# Side-chain requirements for a nanobody against LeuO

LeuO is a helix-turn-helix transcriptional regulator of the Enterobacteriaceae, and the sequence used here may represent a single domain. The site on it combines helical surfaces with two loop segments.

Target sequence: MAKLYELKKFDLNLLVVFECIYQHLSISQAARTLFITPSAVSQSLQRLRNQLNDPLFIRSGKGMSPTTLAVNLHRHLEKKPQPAGADD

Starting nanobody (VHH): DVQLVESGGGLVQPGGSLRLSCAASGFTSSIYRMGWFRQAPGKEREFIGSINLSDGRTFYAVSEKGRFTISRDNSKNTLYLQMNSLRPEDTAVYYCAALDFRGWRFPTYWGQGTLVTVSS

Folding the sequences together gives this model.
């Protein structure tokens, strides 16, 4: 697998799902916002967790809290130009 | 401007079928999903399902259990909702919606709705 990184670039939706989870701190609310299922959101989050070797969000009572890496990722995304044609 | 116009609603008997249409115009490249929602009187708007405009992948709310099918016209300007085995509890106003993604925000555009009545 010479360029797994290139395959990840074609799946820009992982960062979209991450940011939506960050804004709501809820899998179910992110799913509703993105017009998809909670299962699809959870699968996308798990892929990103594996890539970054970080849980990104940790259960805190009935909700969730971002990890330090998730906070830093969110800050990085806020500063970047939006991905052109994220769904094209 | 993004515009969505639903049609095909009406009165149908239980067990019947109905096909809803949503004519879309004014889309930009940042619109990436379309979906169907419904709202029964006195209830909150409920997600039915959606389709990704780039790869055609569909997602459905678990509660629909295969009775409803979302599809698109080959021209990609019309979204459909095929509803089978209709029940009185399916009575609602059905809305087409489009999901935009811009500036790490998720703007949503809504049609006016089309009424479906399933009389027992």
């Amino acid at each position: 697998m010479a360029k797994l990184y290139e395959l990840k670039k074609f799946d820009l939706n992982l960062l979209v799902v991450f940011e939506c989870i960050y804004q709501h701190l809820s899998i179910s609310q992110a799913a509703r916002t993105l017009f998809i299922t909670p299962s699809a959101v959870s699968q996308s989050l798990q892929r990103l967790r594996n890539q970054l070797n970080d849980p990104l969000f940790i259960r805190s009572g009935k909700g969730m809290s971002p990890t330090t890496l998730a906070v830093n990722l969110h800050r990085h995304l806020e500063k970047k130009p939006q991905p052109a044609g994220a769904d094209d | 401007d993004v515009q969505l116009v639903e049609s095909g609603g009406g009165l149908v008997q239980p067990g019947g079928s109905l096909r809803l249409s949503c004519a879309a115009s004014g889309f930009t490249s940042s619109i990436y999903r379309m979906g169907w929602f419904r709202q029964a009187p006195g209830k909150e708007r409920e997600f039915i399902g959606s389709i990704n405009l780039s790869d055609g992948r569909t997602f459905y709310a678990v509660s629909e259990k295969g009775r409803f099918t979302i599809s698109r016209d080959n021209s990609k300007n019309t979204l459909y909702l095929q509803m089978n085995s209709l029940r009185p509890e399916d009575t609602a106003v059905y809305y087409c919606a489009a999901l935009d993604f811009r500036g790490w925000r998720f703007p949503t555009y809504w049609g006016q709705g089309t009424l479906v009545t399933v009389s027992s």

The helical part of the site includes target N13, L15, V16, E19, C20, Q23, T33, L34 and L77, while the loops contribute target F35 to T37 and K80 to P83. All structures and outcomes here are computed rather than measured, so every effect on binding should be read as a prediction.

Each mutant is made from the baseline, the best design up to that point, and compared with it. Residues belong to the nanobody unless identified as the target's.

## 1. F101W+W104Y

Both swaps lie in CDR3. F101 rests on target V16, while W104 lies against target L15, V16, E19, L77 and P83 and hydrogen-bonds to the backbone of target L77. The mutant is predicted to bind more weakly. No reliable pose emerges, so the contacts offer no explanation, and the effects of the two swaps cannot be separated.

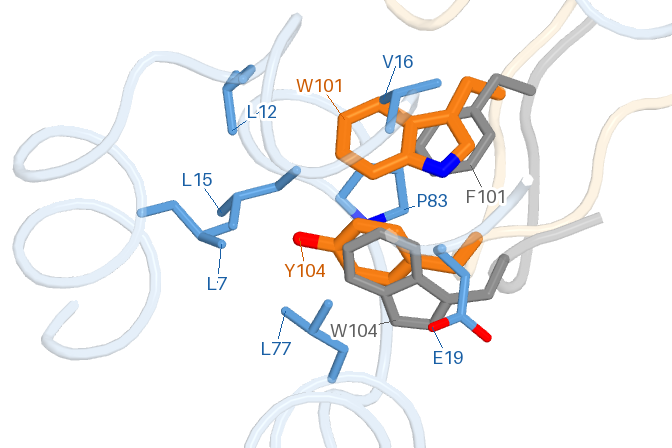
F101W+W104Y near target L15, V16, E19, L77 and P83, with old side chains gray, new ones orange and target residues blue. Here and below, any dashes link polar atoms that lie close in one sampled model; the discussion ignores those that don't recur across predictions.

## 2. W104I

This swap replaces the same broadly packed tryptophan with a smaller, branched side chain. The calculation disfavors it. The pose shifts, and I104 retains only packing on target E19 and a hydrogen bond from its own backbone to target Q23. Losing the hold on target L77 and its neighbors may account for the cost.

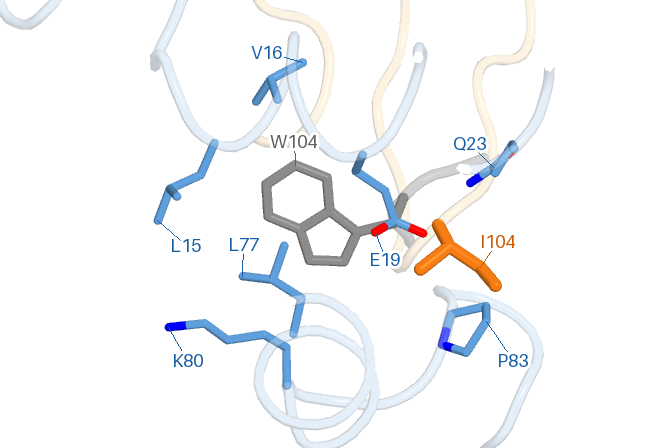
W104I among target L15, V16, E19, Q23, L77 and P83.

## 3. R33S

In CDR1, R33 hydrogen-bonds to the backbone of target L34 and F35 and leans on target F35 and I36. With serine here, the nanobody is predicted to bind more tightly, and R33S enters the baseline. S33 only grazes the target, but N52 and D55 in CDR2 gain hydrogen bonds to target N13. The shorter side chain may let CDR2 settle closer to that polar residue.

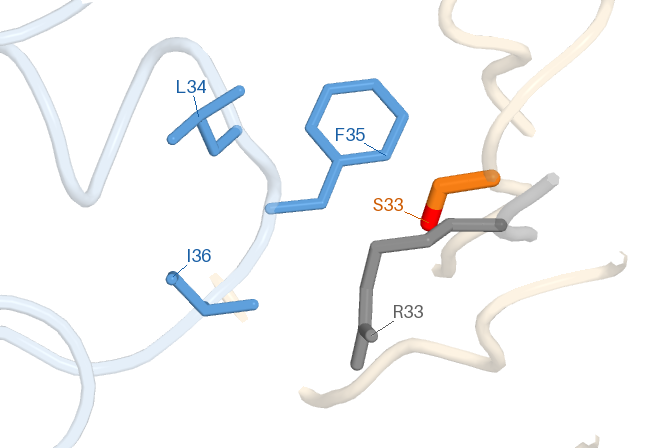
R33S beside target L34, F35 and I36.

## 4. S50V+A97V

S50 in CDR2 and A97 in CDR3 both contact target F35, and S50 also hydrogen-bonds to its backbone. The pair of valines is predicted to be severely damaging, and the complex cannot be modeled with confidence. Valine lacks the serine hydroxyl, and two branched side chains may crowd the target ring, although either swap could dominate.

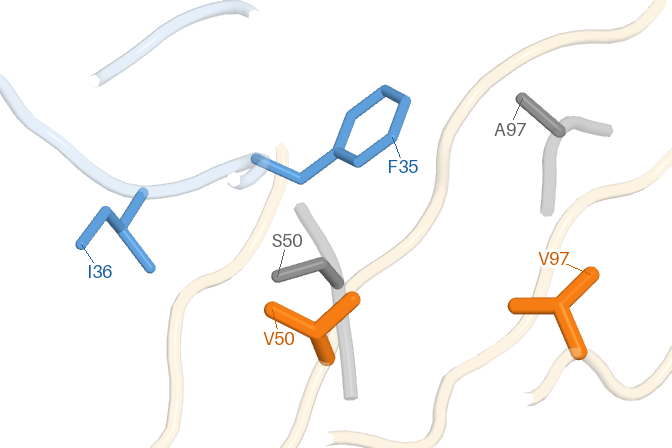
S50V+A97V next to target F35 and I36.

## 5. Y32F+L99F

In the baseline, Y32 of CDR1 hydrogen-bonds to target N13 and touches target V16, while L99 of CDR3 sits against target L34 and F35. This mutant is strongly disfavored by the calculation and yields no dependable pose. Removal of the tyrosine hydroxyl and a bulkier, rigid ring at position 99 are both plausible causes.

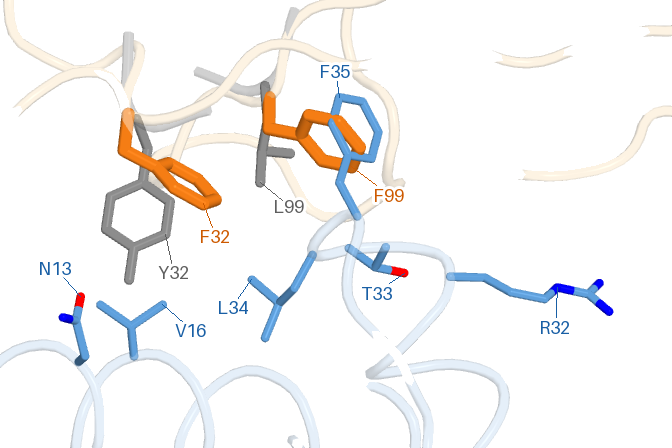
Y32F+L99F laid onto the baseline pose, near target N13, V16, L34 and F35.

## 6. A97M+A98L

Two adjacent CDR3 alanines are enlarged: A97, which packs against target F35, and A98, which scarcely reaches it. Predicted binding becomes much weaker. The model finds no convincing placement, so crowding at the base of CDR3 remains only a possible explanation.

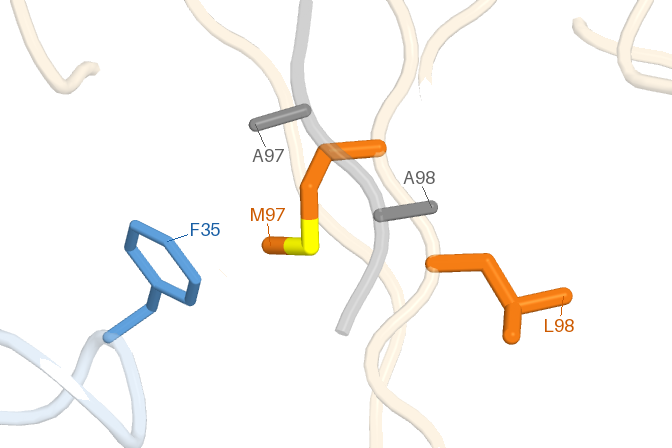
A97M+A98L beside target F35.

## 7. G35L

G35 of CDR1 has no side chain and makes only marginal contact with target F35. Leucine is predicted to be tolerated, with no clear gain, so the baseline keeps glycine. L35 packs against target F35, and S54 gains a hydrogen bond to target N13. However, Y32 loses its bond to that residue, and F47 and S50 lose packing on target I36 and F35, respectively. These and other rearrangements appear to cancel.

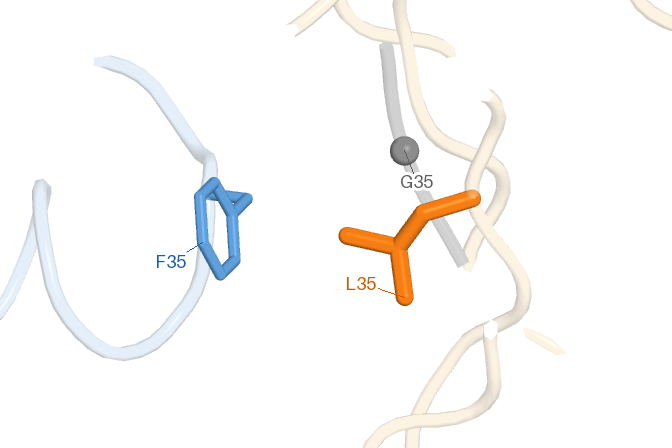
G35L with target F35.

## 8. S50R+G103Y

S50 holds target F35 through packing and a hydrogen bond, and the backbone of G103 in CDR3 bonds to target Q82. The calculation heavily disfavors the double swap and gives no trustworthy pose. Arginine may be too long for the space beside the target loop, or tyrosine may prevent a CDR3 conformation that glycine allows.

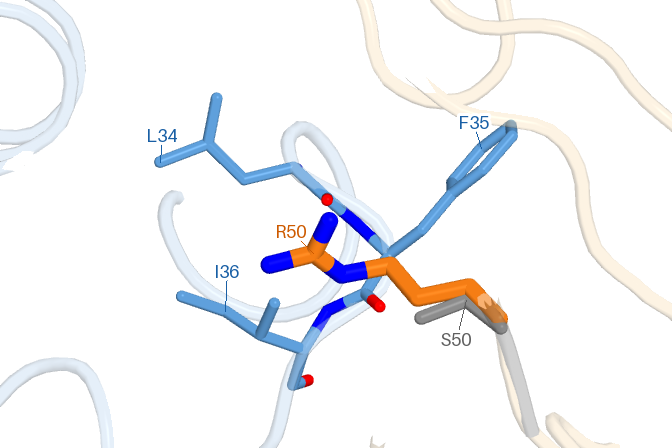
S50R laid onto the baseline pose, beside target L34, F35 and I36.

## 9. Y32I+F106H

Y32 contacts target N13 and V16, and F106 in CDR3 covers target V16, C20, Q23, T33 and L34. The mutant is predicted to bind far more weakly. In a shifted pose, I32 meets target R32 and H106 has no stable partner. D55 also loses target N13, and W104 leaves target L15 and V16. Polar histidine probably suits this largely nonpolar patch poorly, though the tyrosine swap may contribute as well.

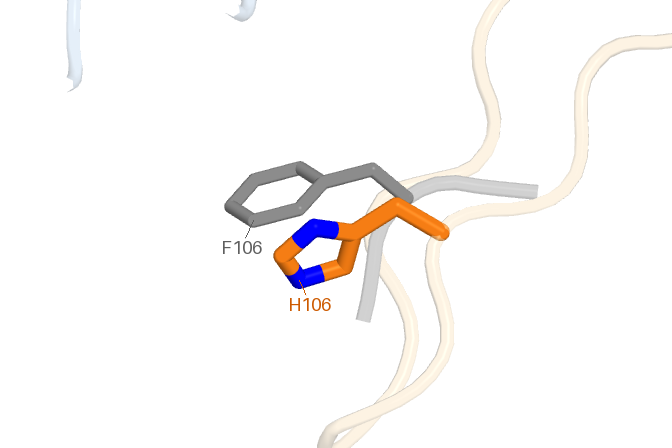
F106H with the old binder laid onto the new pose, and no target residue near enough to draw.

## 10. A97M

The small side chain of A97, in contact with target F35, is now lengthened alone. The swap is predicted to be damaging. M97 still touches target F35 and S54 gains a bond to target N13, but framework F47 loses target I36, suggesting that methionine displaces the target loop. The penalty is smaller than for A97M+A98L, which implies that A98L adds a cost in that pair.

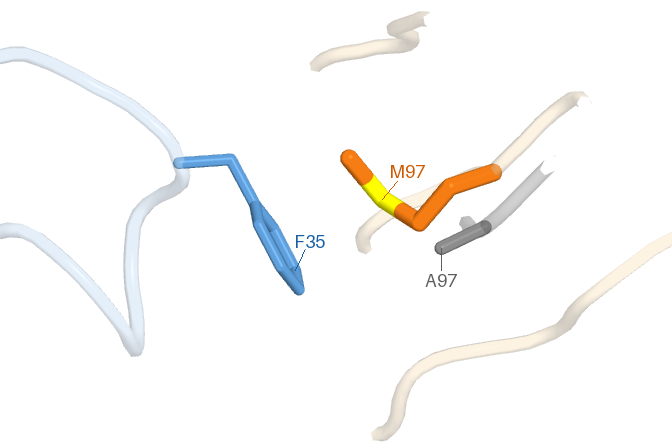
A97M next to target F35.

## 11. G35Y

Here an aromatic side chain replaces G35, which only brushes target F35. The result is a large predicted loss of binding, with no well-defined pose. Since leucine is tolerated at this position, there seems to be room for a moderate aliphatic group but not for a longer, rigid ring with a polar tip.

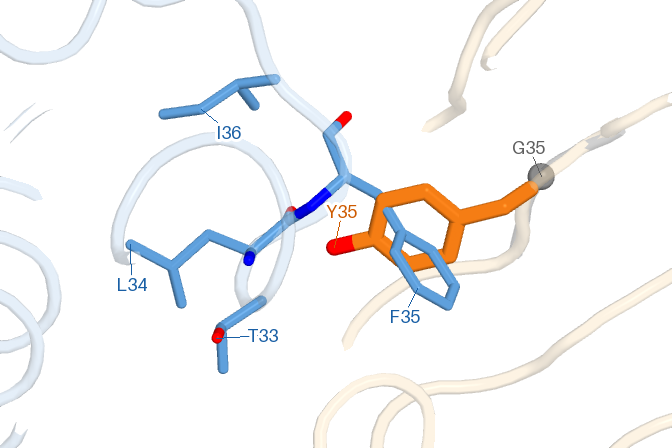
G35Y laid onto the baseline pose, near target T33, L34, F35 and I36.

## 12. L53V+P107R

Neither L53 in CDR2 nor P107 in CDR3 makes a persistent contact with the target. The mutant is predicted to bind much more tightly, and both swaps join the baseline. The new residues also lack steady contacts, while W104 gains a hydrogen bond to the backbone of target K80 and loses packing on target V16. These changes hardly explain so large an effect. Removing proline might let CDR3 relax, but neither swap is tested alone.

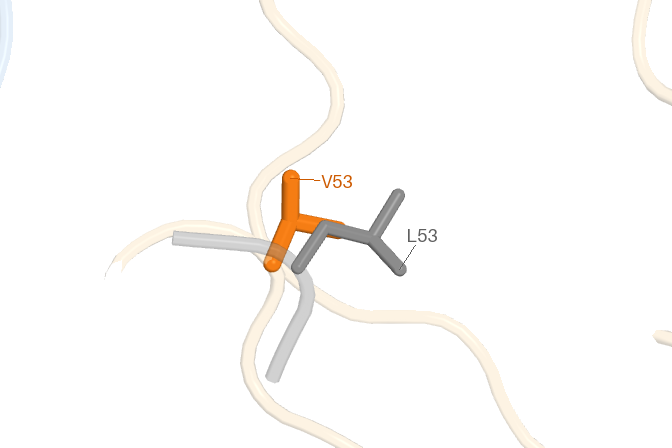
L53V, with no target residue close enough to be shown.

## 13. N52D+S54M

In this baseline, N52 and S54 of CDR2 lie only in glancing contact with target N13. Swapping both is strongly disfavored by the calculation. D52 forms a hydrogen bond to target N13, and M54 finds no lasting partner, so the contacts do not account for the loss. A new negative charge near D55, or an exposed methionine, might unsettle the loop.

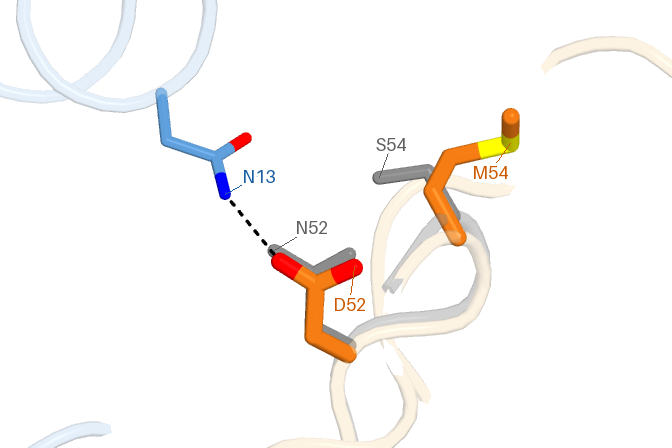
N52D+S54M near target N13.

## 14. Y32L

Y32, which bonds to target N13 and rests on target V16, is replaced on its own. Weaker binding is predicted. L32 hardly reaches target V16 and has no side-chain group for hydrogen bonding, and D55 also loses its bond to target N13. Tyrosine appears to suit this spot because it combines a packing surface with a polar end.

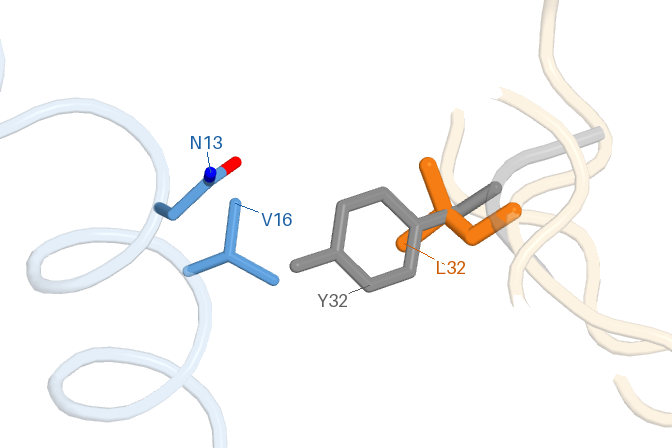
Y32L beside target N13 and V16.

## 15. W104V

At this stage W104 contacts target L15, E19, L77 and P83 and bonds to the backbone of target L77 and K80. Valine leaves predicted binding about the same, and tryptophan stays in the baseline. V104 packs against target E19, L77 and E78 and keeps the backbone bond to target Q23, while F101 gains target E19. Unlike isoleucine in an earlier baseline, valine retains target L77, so placement may matter more here than size.

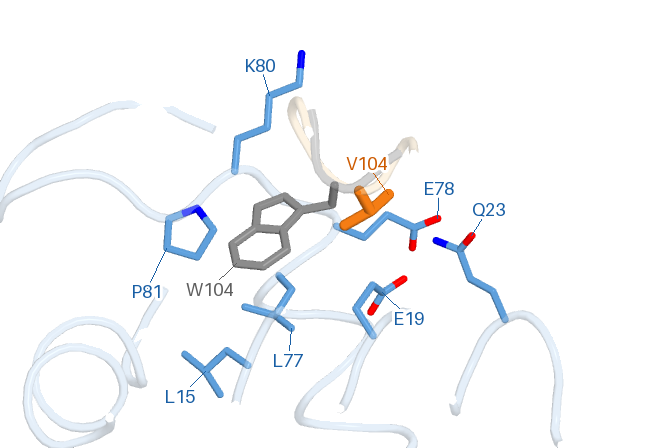
W104V among target L15, E19, Q23, L77, E78 and K80.

## 16. S29R+F101V

S29 in CDR1 has no regular target partner, whereas F101 lies on target V16 and bonds through its backbone to target Q82. The calculation favors this mutant, which becomes the baseline. R29 makes no steady contact, V101 keeps target V16 without the bond to target Q82, and W104 regains target V16. A smaller residue at 101 may help CDR3 pack, although an indirect contribution from R29 cannot be excluded.

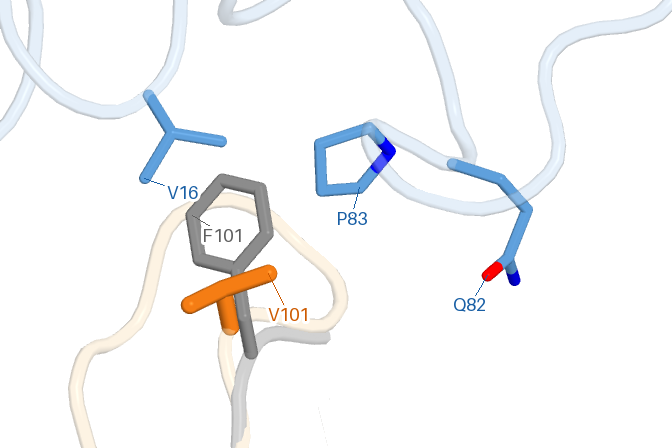
F101V near target V16, Q82 and P83.

## 17. A97S+V101P

Within CDR3, A97 meets target F35 and V101 meets target V16. Together the swaps are predicted to be highly damaging. Both contacts survive, P101 adds target P83, and S33 and S54 gain hydrogen bonds, while Y32 trades its bond to target N13 for packing. The contacts alone do not explain the penalty. It may come from burying a hydroxyl against the target ring or from proline constraining the loop.

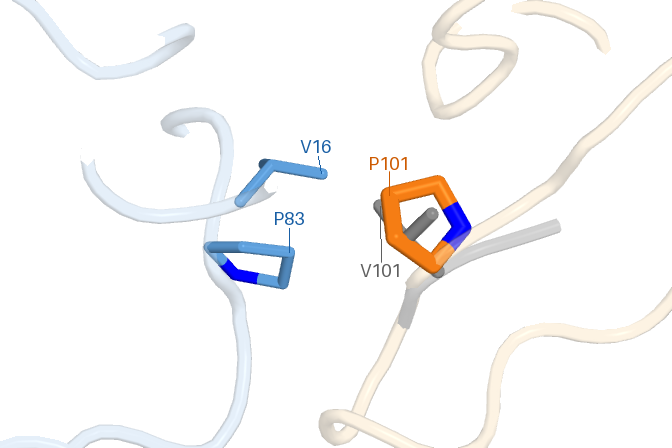
V101P beside target V16 and P83.

## 18. S33R

This swap restores the starting arginine in place of S33, which lightly touches target L34 and F35. It is predicted to be neutral, and serine is retained. R33 bonds to the backbone of target L34 and packs against target F35 and I36, but D55 loses target N13. The exchange now seems balanced, suggesting that the earlier advantage of serine depends on the surrounding sequence.

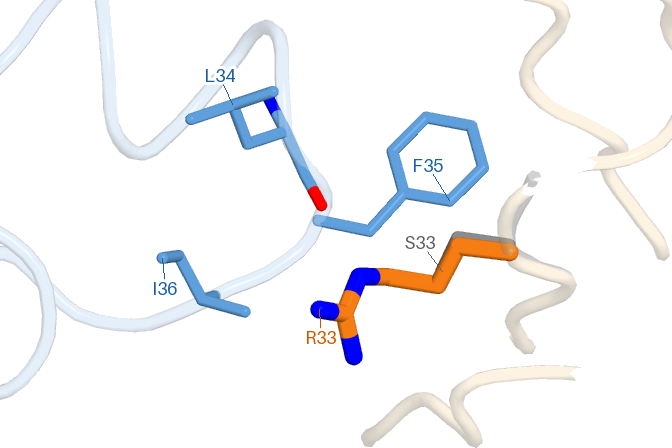
S33R next to target L34, F35 and I36.

## 19. A98L+L99F

A98 is at the edge of contact with target F35, and L99 lies against target L34 and F35. With both enlarged, the nanobody is predicted to bind far more weakly, and no credible pose is found. Each swap also appears in another strongly disfavored pair, which is consistent with limited room here, though L99F is never isolated.

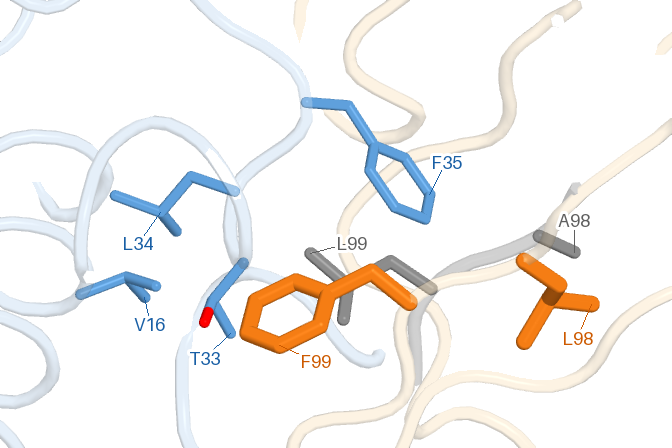
A98L+L99F near target V16, T33, L34 and F35.

## The best design and what the target favors

The best design is S29R+R33S+L53V+F101V+P107R. It is predicted to bind much more tightly than the starting nanobody, and its interface is modeled with confidence.

Final sequence: DVQLVESGGGLVQPGGSLRLSCAASGFTRSIYSMGWFRQAPGKEREFIGSINVSDGRTFYAVSEKGRFTISRDNSKNTLYLQMNSLRPEDTAVYYCAALDVRGWRFRTYWGQGTLVTVSS

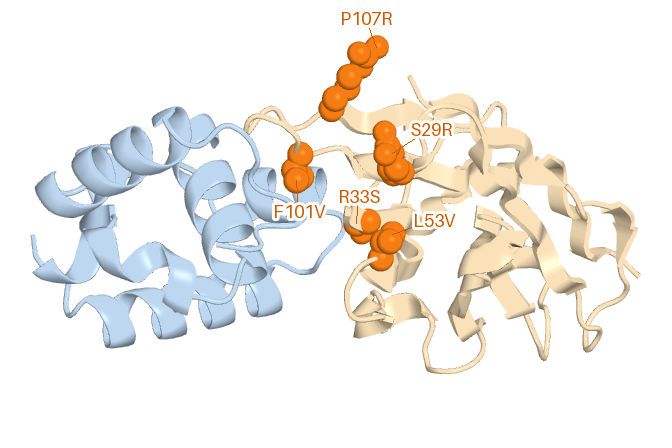
The whole final complex, with the target pale blue, the binder pale orange and side chains that differ from the start as orange spheres.

The predictions favor a close-fitting, mostly nonpolar cradle for target F35, formed by F37, F47, S50, A97, L99 and T108, with S50 also bonding to the target backbone. F47 and F59 cover neighboring target I36. Small residues at 50, 97 and 98 and leucine at 99 are the best-supported choices, since every mutant that enlarges them is disfavored, although most are double swaps. Position 35 accepts glycine or leucine, but tyrosine is predicted to be very costly.

Along the helical surface, the models favor hydrophobic CDR3 side chains, with V101, W104 and F106 gathered around target V16. Position 104 can be tryptophan or valine, both of which reach target L77, whereas isoleucine is disfavored where tested. Target N13 takes polar partners, supplied by Y32, N52 and D55, and serine at 33 does at least as well as arginine.

The calculations thus argue against crowding target F35, replacing Y32 with an aliphatic residue, or judging a swap by added contacts alone. They support keeping L53V+P107R and S29R+F101V as pairs, because their members are not tested separately and only V101 among them contacts the target steadily.